# Tuning an antibody against a Cardinium transposase

The target is a transposase family protein from the Cardinium endosymbiont of Tipula unca.

Target sequence: MALTYKKLSKYPHSLRRLVGIELSQLNAILTSLTPIWSKHLRNSYDRPGRYYKHDLGSMVSLLLIYYRSYTTQEFVGYLFDLDKSNVCRIIKKLEPLLASRF

Starting antibody Fv, with heavy (H:) and light (L:) chains each numbered sequentially: VH: EVKLEESGGGLVQPGGSLKLSCAASGFTFRGFGESWVRQTPDKRLELVAATYLEGAITYYPDSVKGRFTISRDRAKNTLYLQMSSLKSEDTAMYYCTRDTMEALLFMGYWGQGTLVTVSA VL: DIVMTQSQKFMSTSVGDRVTVTCKASQNVNNFLAWYQQKPGQSPKGLIYSATNRASGVPDRFIGSGSGTDFTLTISNVQSGDLAEYFCQQYYRSPLTFGAGTKLELK

Folding the sequences together gives this model.
């Protein structure tokens, strides 16, 4: 079964070890990003159902795991059931949103 | 063992330039953020440059924007701060910092600092 | 910018005492709060992250608490080696900002 935010959030200790922040911190980030992400989806021609197979929590988790480790985009894609090109697109899309929050 | 070592500080006249270096060793993880933090003579700490997400994003406060440039040589594992148009207000101890494996964005690693003095 | 306020610049204490350093954020930073220790002539050292978690190698007499806007660092059983300046810092939003510091001195 693919990793998701829902699965990770059931095990907060494991989530912290994988993403490098506590579940409460991840949730605070997601809360601040949700309105920005929702506005982005309304204002663009991106098709959320096709290009964003996973929820925002799962996509942020993927990005944090990638930057916390010396792994490849292909490997995190395997974990989240995404090919490398979709992982690359997710990272490029989320990086500026996360940076505006940091 | 993880180490950060700064170099390149010194005495410079106003309007001058310096390039600071921070050699990193012993890290076994990619890291989320690397930064330069200065401590002025009054002991206040100020972030003066940061790079996040392996260089995808850089940040500079208004006090140094356009005068300071952060960069990294990945092959040498060295972080740089190019400083230009230096002012007396830039006199400080300059530290490089990096986040820890335990906590992203927590400045858990600090170098020993390099002193920059800007005076006529 | 988020202003971090440490209202006490200096605090006097004795070895064995309990001391509490305070820090207030100008807006909610959740638990994205760190404490740093700086001994004379040394660089800052990471002490507490996520408001309450001790960094590796930090003794358990250092206790961080708080969330939102009001934070404390409590040092129980003060040792002579704890005489240092203590800075709080938020990492909730850019720019990452520090408090002005609180210097702990012996009576």
């Amino acid at each position: 079964m693919a990793l998701t935010y829902k699965k990770l959030s059931k095990y907060p200790h494991s989530l912290r070890r994988l993403v490098g922040i506590e579940l409460s911190q991840l949730n605070a980030i997601l809360t601040s990003l949700t309105p920005i992400w929702s506005k982005h989806l309304r204002n663009s021609y991106d098709r959320p159902g096709r290009y964003y197979k996973h929820d925002l929590g799962s996509m942020v988790s993927l990005l944090l795991i990638y930057y916390r480790s010396y792994t490849t985009q292909e490997f995190v894609g395997y974990l989240f059931d995404l090919d490398k090109s979709n992982v690359c697109r997710i990272i490029k899309k989320l990086e500026p949103l996360l940076a505006s929050r940091f | 063992e993880v180490k950060l070592e700064e170099s390149g500080g010194g005495l410079v006249q106003p309007g001058g330039s310096l390039k600071l270096s921070c050699a990193a060793s012993g890290f076994t993880f990619r890291g989320f953020g690397e930064s330069w933090v200065r401590q002025t003579p009054d002991k206040r700490l100020e972030l003066v440059a940061a790079t996040y997400l392996e260089g995808a994003i850089t940040y500079y406060p208004d006090s140094v924007k356009g005068r300071f440039t952060i960069s990294r040589d990945r092959a040498k594992n060295t972080l740089y701060l190019q400083m230009s148009s230096l002012k007396s207000e830039d006199t400080a101890m300059y530290y490089c910092t990096r986040d820890t494996m335990e906590a992203l964005l927590f400045m858990g690693y600090w170098g020993q600092g390099t002193l920059v003095t800007v005076s006529a | 910018d988020i202003v971090m306020t440490q209202s006490q610049k200096f605090m006097s204490t004795s070895v064995g005492d309990r001391v509490t350093v305070t820090c207030k954020a100008s807006q909610n930073v959740n638990n994205f709060l760190a404490w740093y220790q700086q001994k004379p002539g040394q660089s800052p050292k990471g002490l507490i992250y996520s408001a309450t978690n001790r960094a590796s190698g930090v003794p358990d007499r250092f206790i961080g608490s708080g969330s939102g806007t009001d934070f404390t660092l409590t040092i129980s059983n003060v040792q002579s080696g704890d005489l240092a300046e203590y800075f709080c810092q938020q990492y909730y939003r850019s720019p990452l900002t520090f408090g002005a510091g609180t210097k702990l001195e012996l009576k």

All structures and binding effects here are a model's informed guesses, computed rather than measured.

## Round 1: H:T28N + H:G31Y

In CDR-H1, H:T28 grazes target Y70 and H:G31 grazes target Y67. It seems from the prediction that this variant binds less strongly than the starting design, which remains the incumbent.

No reliable pose emerges. Tyrosine may be too bulky for the glycine's place, but either substitution could be responsible.

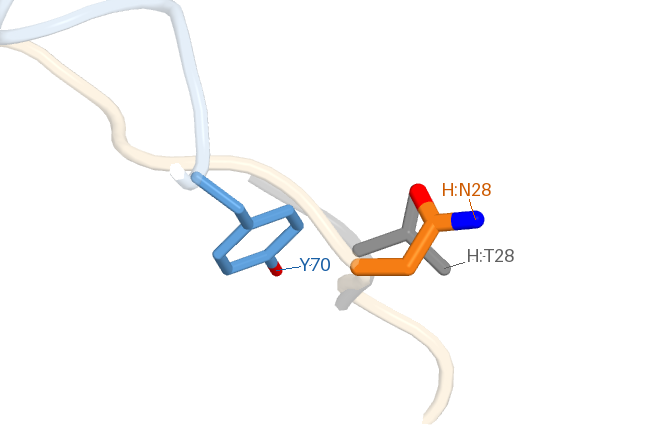
H:T28N beside target Y70, with the old side chain in gray, the new one in orange and the target in blue. Here and below, any dashes link polar atoms that lie close in one sampled model; the text counts only contacts that most of the models share.

## Round 2: L:F32I + L:N53L

L:F32 in CDR-L1 rests against target Q25 and I29, while L:N53 in CDR-L2 hydrogen-bonds to target E22. If the binder takes both substitutions, it is predicted to bind less strongly.

The variant cannot be placed with confidence. It gives up a flat ring and a hydrogen-bonding amide, and either loss could matter.

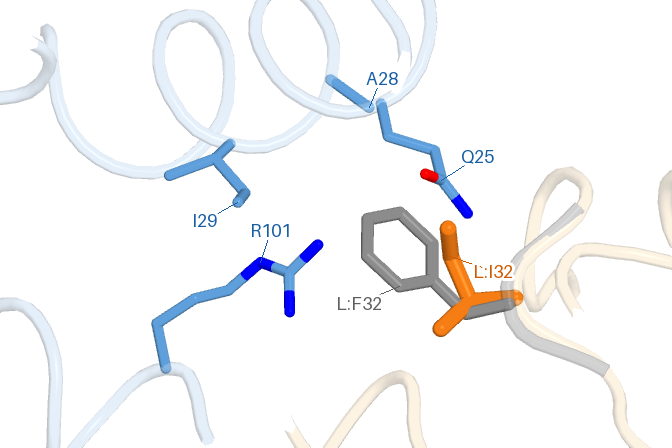
L:F32I, overlaid on the incumbent's pose, with target Q25, A28, I29 and R101.

## Round 3: H:E54W + L:F32H

H:E54 in CDR-H2 lies against target Y67, and L:F32 against target Q25 and I29. Taken alone, this variant may well bind less tightly than the incumbent, according to the prediction.

Its pose is uncertain. Tryptophan might crowd Y67, or the more polar histidine might be a poor partner for I29.

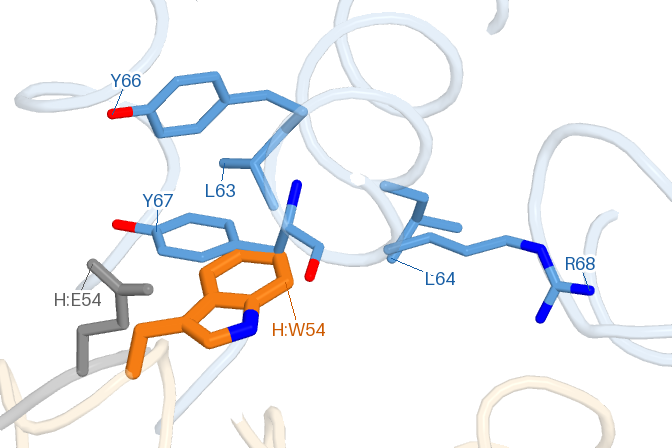
H:E54W, overlaid on the incumbent's pose, with target L63, L64, Y66, Y67 and R68.

## Round 4: H:F29S + H:L105G

H:F29 in CDR-H1 hydrogen-bonds through its backbone to target Y70, and H:L105 in CDR-H3 leans on target F102. The modelled variant seems to bind less strongly than the incumbent.

There is no dependable structure to inspect. Both substitutions remove hydrophobic bulk, and glycine may also loosen CDR-H3.

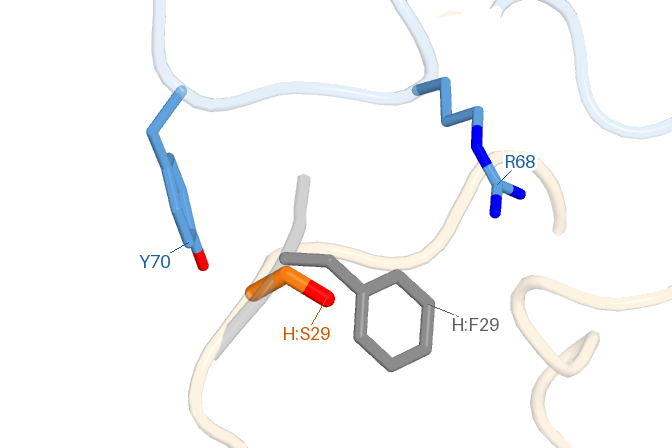
H:F29S, overlaid on the incumbent's pose, with target R68 and Y70.

## Round 5: H:I57Y + L:S94K

H:I57 in CDR-H2 touches target A99, while L:S94 in CDR-L3 hydrogen-bonds with the backbone of target F102. If edited this way, the binder is expected to bind more strongly, and it becomes the incumbent.

H:Y57 spreads across target E95, P96 and A99. L:K94 trades the serine's hydrogen bonds for packing against F102, and H:F32 picks up target L98. A broad ring covering more of the helix plausibly helps, though the lysine may contribute too.

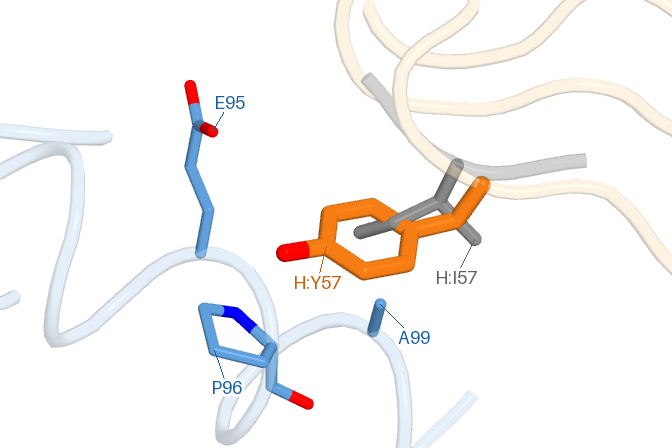
H:I57Y with target E95, P96 and A99.

## Round 6: L:F32Y

This substitution adds a hydroxyl to the ring that meets target Q25 and I29. It seems that the variant binds far less strongly than the incumbent in the prediction.

No trustworthy pose results, but here the substitution is isolated. Together with the isoleucine and histidine variants, it suggests that the site prefers a nonpolar ring of phenylalanine's size.

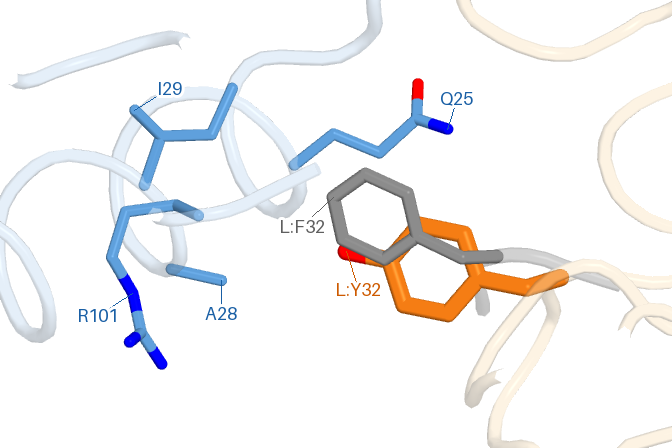
L:F32Y with target Q25, A28, I29 and R101.

## Round 7: L:Y91L

L:Y91 in CDR-L3 only brushes target Q25 and F102. Taken alone, leucine here may well weaken predicted binding.

L:L91 keeps only the faint touch on F102, and H:R30 loses its hydrogen bond to the backbone of target T71. The tyrosine may support the neighboring loops, since its direct contacts explain little.

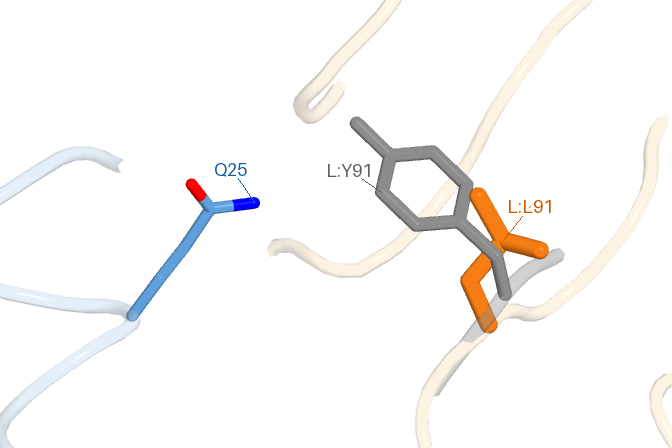
L:Y91L with target Q25.

## Round 8: H:F29S + L:Y92N

H:F29 bonds through its backbone to target Y70. L:Y92 in CDR-L3 does likewise to target R101 and also lies against it. The variant's predicted binding seems about as strong as the incumbent's, so neither substitution is kept.

Both backbone bonds survive, and L:N92 replaces packing with a hydrogen bond to R101. Serine's apparent acceptability at H:29 points toward H:L105G as the trouble in round 4, although the backgrounds differ.

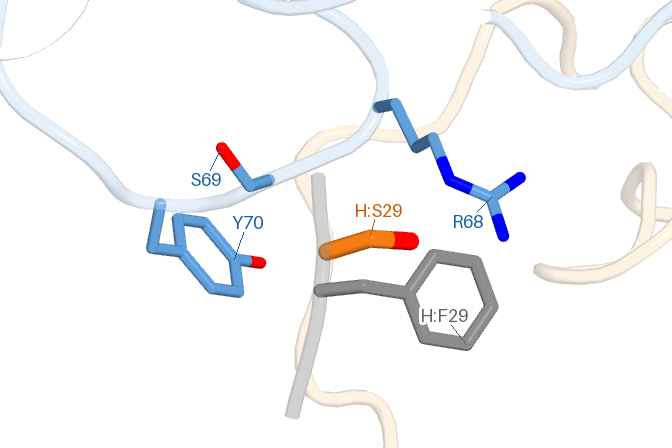
H:F29S with target R68, S69 and Y70.

## Round 9: H:F32L + H:A56K

H:F32 in CDR-H1 nestles among target L64, L98 and F102, while H:A56 in CDR-H2 hardly reaches target E95. If both are replaced, the binder is predicted to bind far more strongly. This is the new incumbent.

H:K56 forms a salt bridge with E95, and H:L32 sits against target Y67 and F102. Nearby, H:Y52 gains F102 and L:K94 bonds to the backbone of target A99, while H:L104 shifts from target I21 to G20. Charge pairing and a closer fit around the smaller leucine could both contribute.

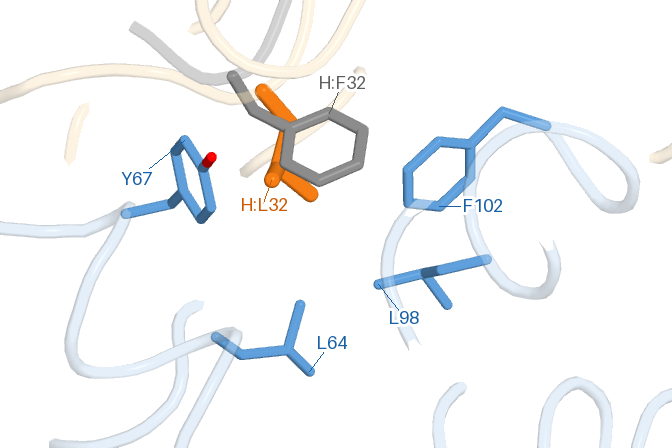
H:F32L with target L64, Y67, L98 and F102.

## Round 10: H:G33L

H:G33 in CDR-H1 has no consistent contact with the target. Taken alone, leucine here may well tighten predicted binding, and it joins the incumbent.

H:L33 makes no lasting contact either, and H:L104 loses a contact with target L64, so the interface does not explain the gain. Replacing a flexible glycine might steady the loop.

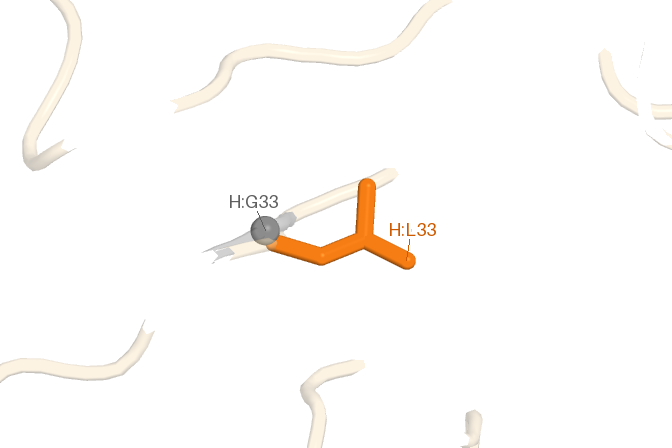
H:G33L, with no target residue close enough to draw.

## Round 11: H:L32F + H:Y57N

H:L32 touches target Y67 and F102, and H:Y57 covers target E95, P96 and A99. It seems that this variant's computed binding is far weaker than the incumbent's.

The restored phenylalanine returns to target L64 and L98, while H:N57 reaches only A99. H:R30 and H:G31 lose backbone-to-backbone bonds with target S69 and Y67, respectively. The larger ring may displace CDR-H1 while asparagine uncovers the helix, but their effects cannot be separated.

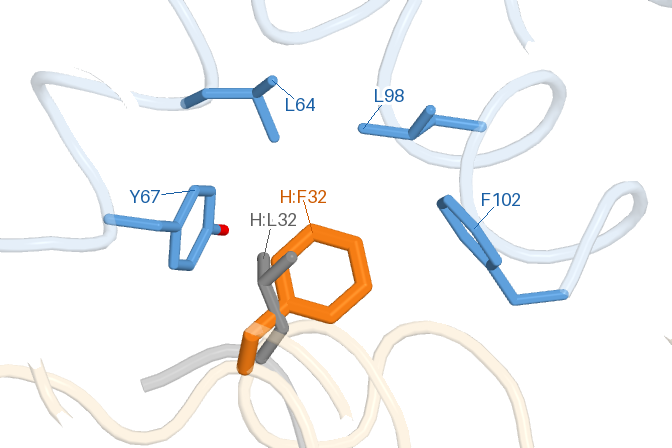
H:L32F with target L64, Y67, L98 and F102.

## Round 12: H:L105V + L:K94M

Both original residues press against target F102, and L:K94 also bonds to the backbone of target A99. If the binder carries this pair, it is expected to bind far less strongly.

Both replacements still touch F102, but the A99 bond disappears, as does the bond from H:K56 to target Y67. Methionine lacks the charged amine that suits exposed carbonyls near a helix's end, and the shorter valine may fit less snugly.

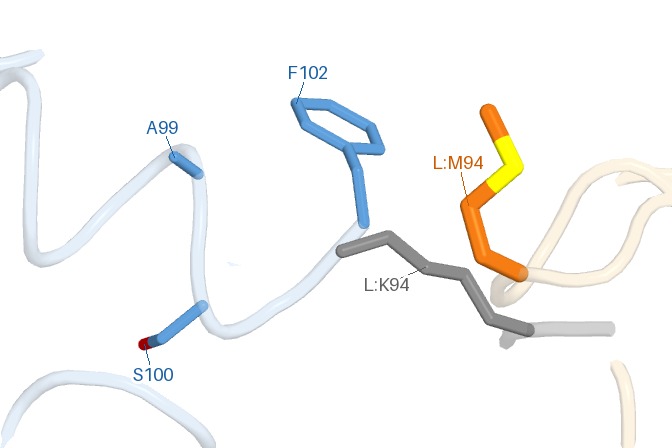
L:K94M with target A99, S100 and F102.

## Round 13: H:Y57T

H:Y57 spans target E95, P96 and A99. On its own, threonine here may well give looser binding than the incumbent's, as modelled.

H:T57 retains only A99, and H:K56 again loses its bond to target Y67. Isoleucine, asparagine and threonine all fall short of E95 and P96, which suggests that tyrosine's reach matters.

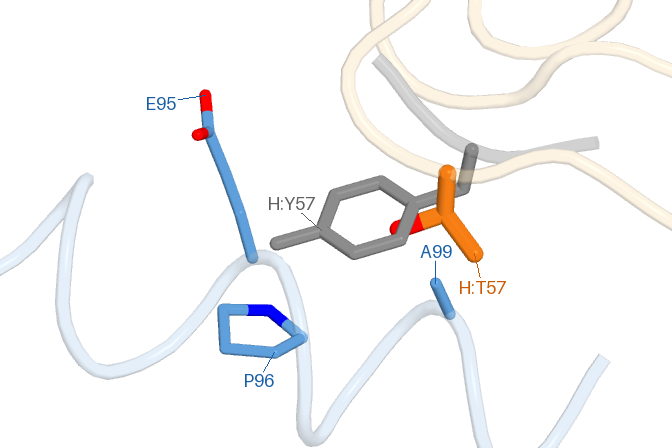
H:Y57T with target E95, P96 and A99.

## Round 14: L:Y49D + L:Y92F

Framework residue L:Y49 hydrogen-bonds to target R16, and the backbone of L:Y92 bonds to target R101. The modelled variant seems to bind about as strongly as the incumbent, which stays.

L:D49 forms no stable contact, despite carrying the opposite charge to R16. L:F92 preserves the backbone bond. Apparently neither the R16 contact nor the L:Y92 hydroxyl is essential.

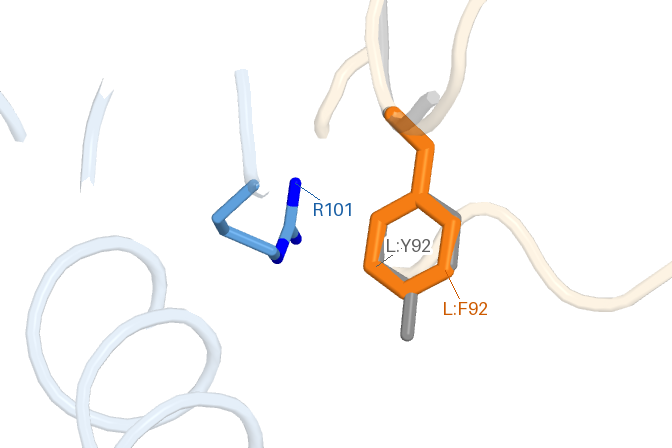
L:Y92F with target R101.

## Round 15: H:F27M + H:R30W

In CDR-H1, H:F27 skims target Y70. H:R30 hydrogen-bonds along the backbone of target Y66, Y67, S69 and T71 and lies against Y66, Y67 and Y70. If both are substituted, predicted binding becomes far weaker.

H:W30 engages only Y70, H:M27 has no steady partner, and H:F29 loses its hold on target R68 through Y70. The likeliest cause is that a rigid indole cannot reproduce arginine's flexible hydrogen bonding, though H:F27M may add to the loss.

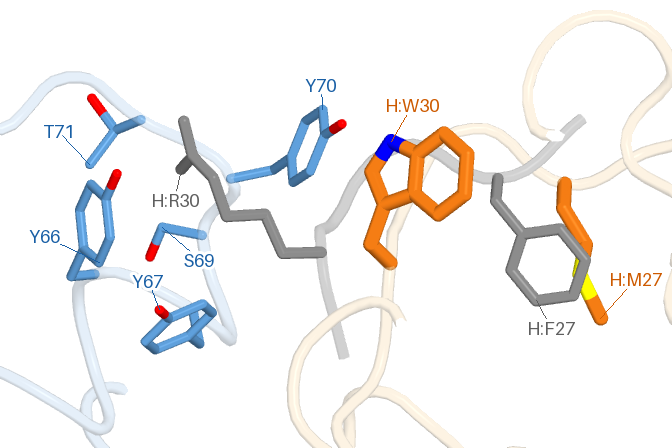
H:R30W and H:F27M with target Y66, Y67, S69, Y70 and T71.

## Round 16: H:L104T

H:L104 in CDR-H3 shares a backbone hydrogen bond with target G20 and rests on G20 and R68. Taken alone, the threonine variant may well bind less tightly in the prediction.

H:T104 keeps the G20 bond, adds one to the backbone of target V19, and touches target I21 instead of R68. H:F29 and H:R30 lose contacts around target Y67 to S69. The added hydrogen bond apparently cannot repay those losses.

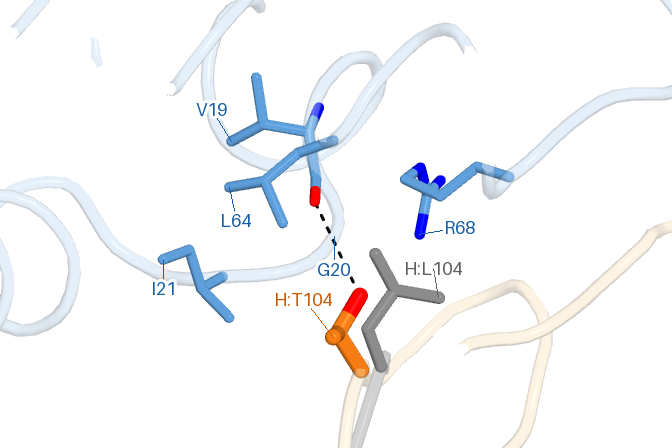
H:L104T with target V19, G20, I21, L64 and R68.

## The final design

The best design is the incumbent from round 10, carrying H:F32L + H:G33L + H:A56K + H:I57Y + L:S94K. It has a confidently modelled interface and is predicted to bind far more strongly than the start.

Final sequence: VH: EVKLEESGGGLVQPGGSLKLSCAASGFTFRGLLESWVRQTPDKRLELVAATYLEGKYTYYPDSVKGRFTISRDRAKNTLYLQMSSLKSEDTAMYYCTRDTMEALLFMGYWGQGTLVTVSA VL: DIVMTQSQKFMSTSVGDRVTVTCKASQNVNNFLAWYQQKPGQSPKGLIYSATNRASGVPDRFIGSGSGTDFTLTISNVQSGDLAEYFCQQYYRKPLTFGAGTKLELK

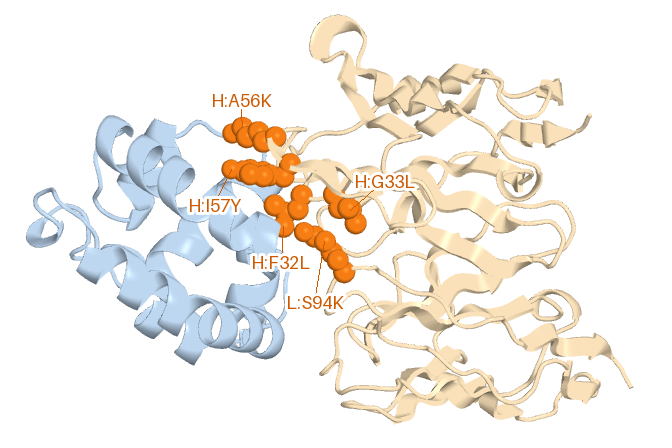
The final complex, with the target in pale blue, the binder in pale orange and side chains that differ from the start as orange spheres.

## What this target wants

Along target Y66 to T71, the predictions favor a long hydrogen-bond donor, arginine, at H:30. They also favor leucine at H:32, H:33 and H:104, perhaps because these help CDR-H1 lie close to the target's backbone.

From target E95 to F102, they favor lysine at H:56 for the salt bridge, a broad tyrosine at H:57, leucine at H:105 against F102, and lysine at L:94 for the A99 backbone. The preferences at H:30, H:32, H:56, H:105 and L:94 rest on paired substitutions, so each is less certain individually.

Near target Q25, the predictions favor keeping phenylalanine at L:32 and tyrosine at L:91, while H:29, L:49 and L:92 look more forgiving. They argue against adding a hydroxyl at L:32, shrinking H:57, or trading the leucine at H:104 for threonine, even though that trade adds a hydrogen bond.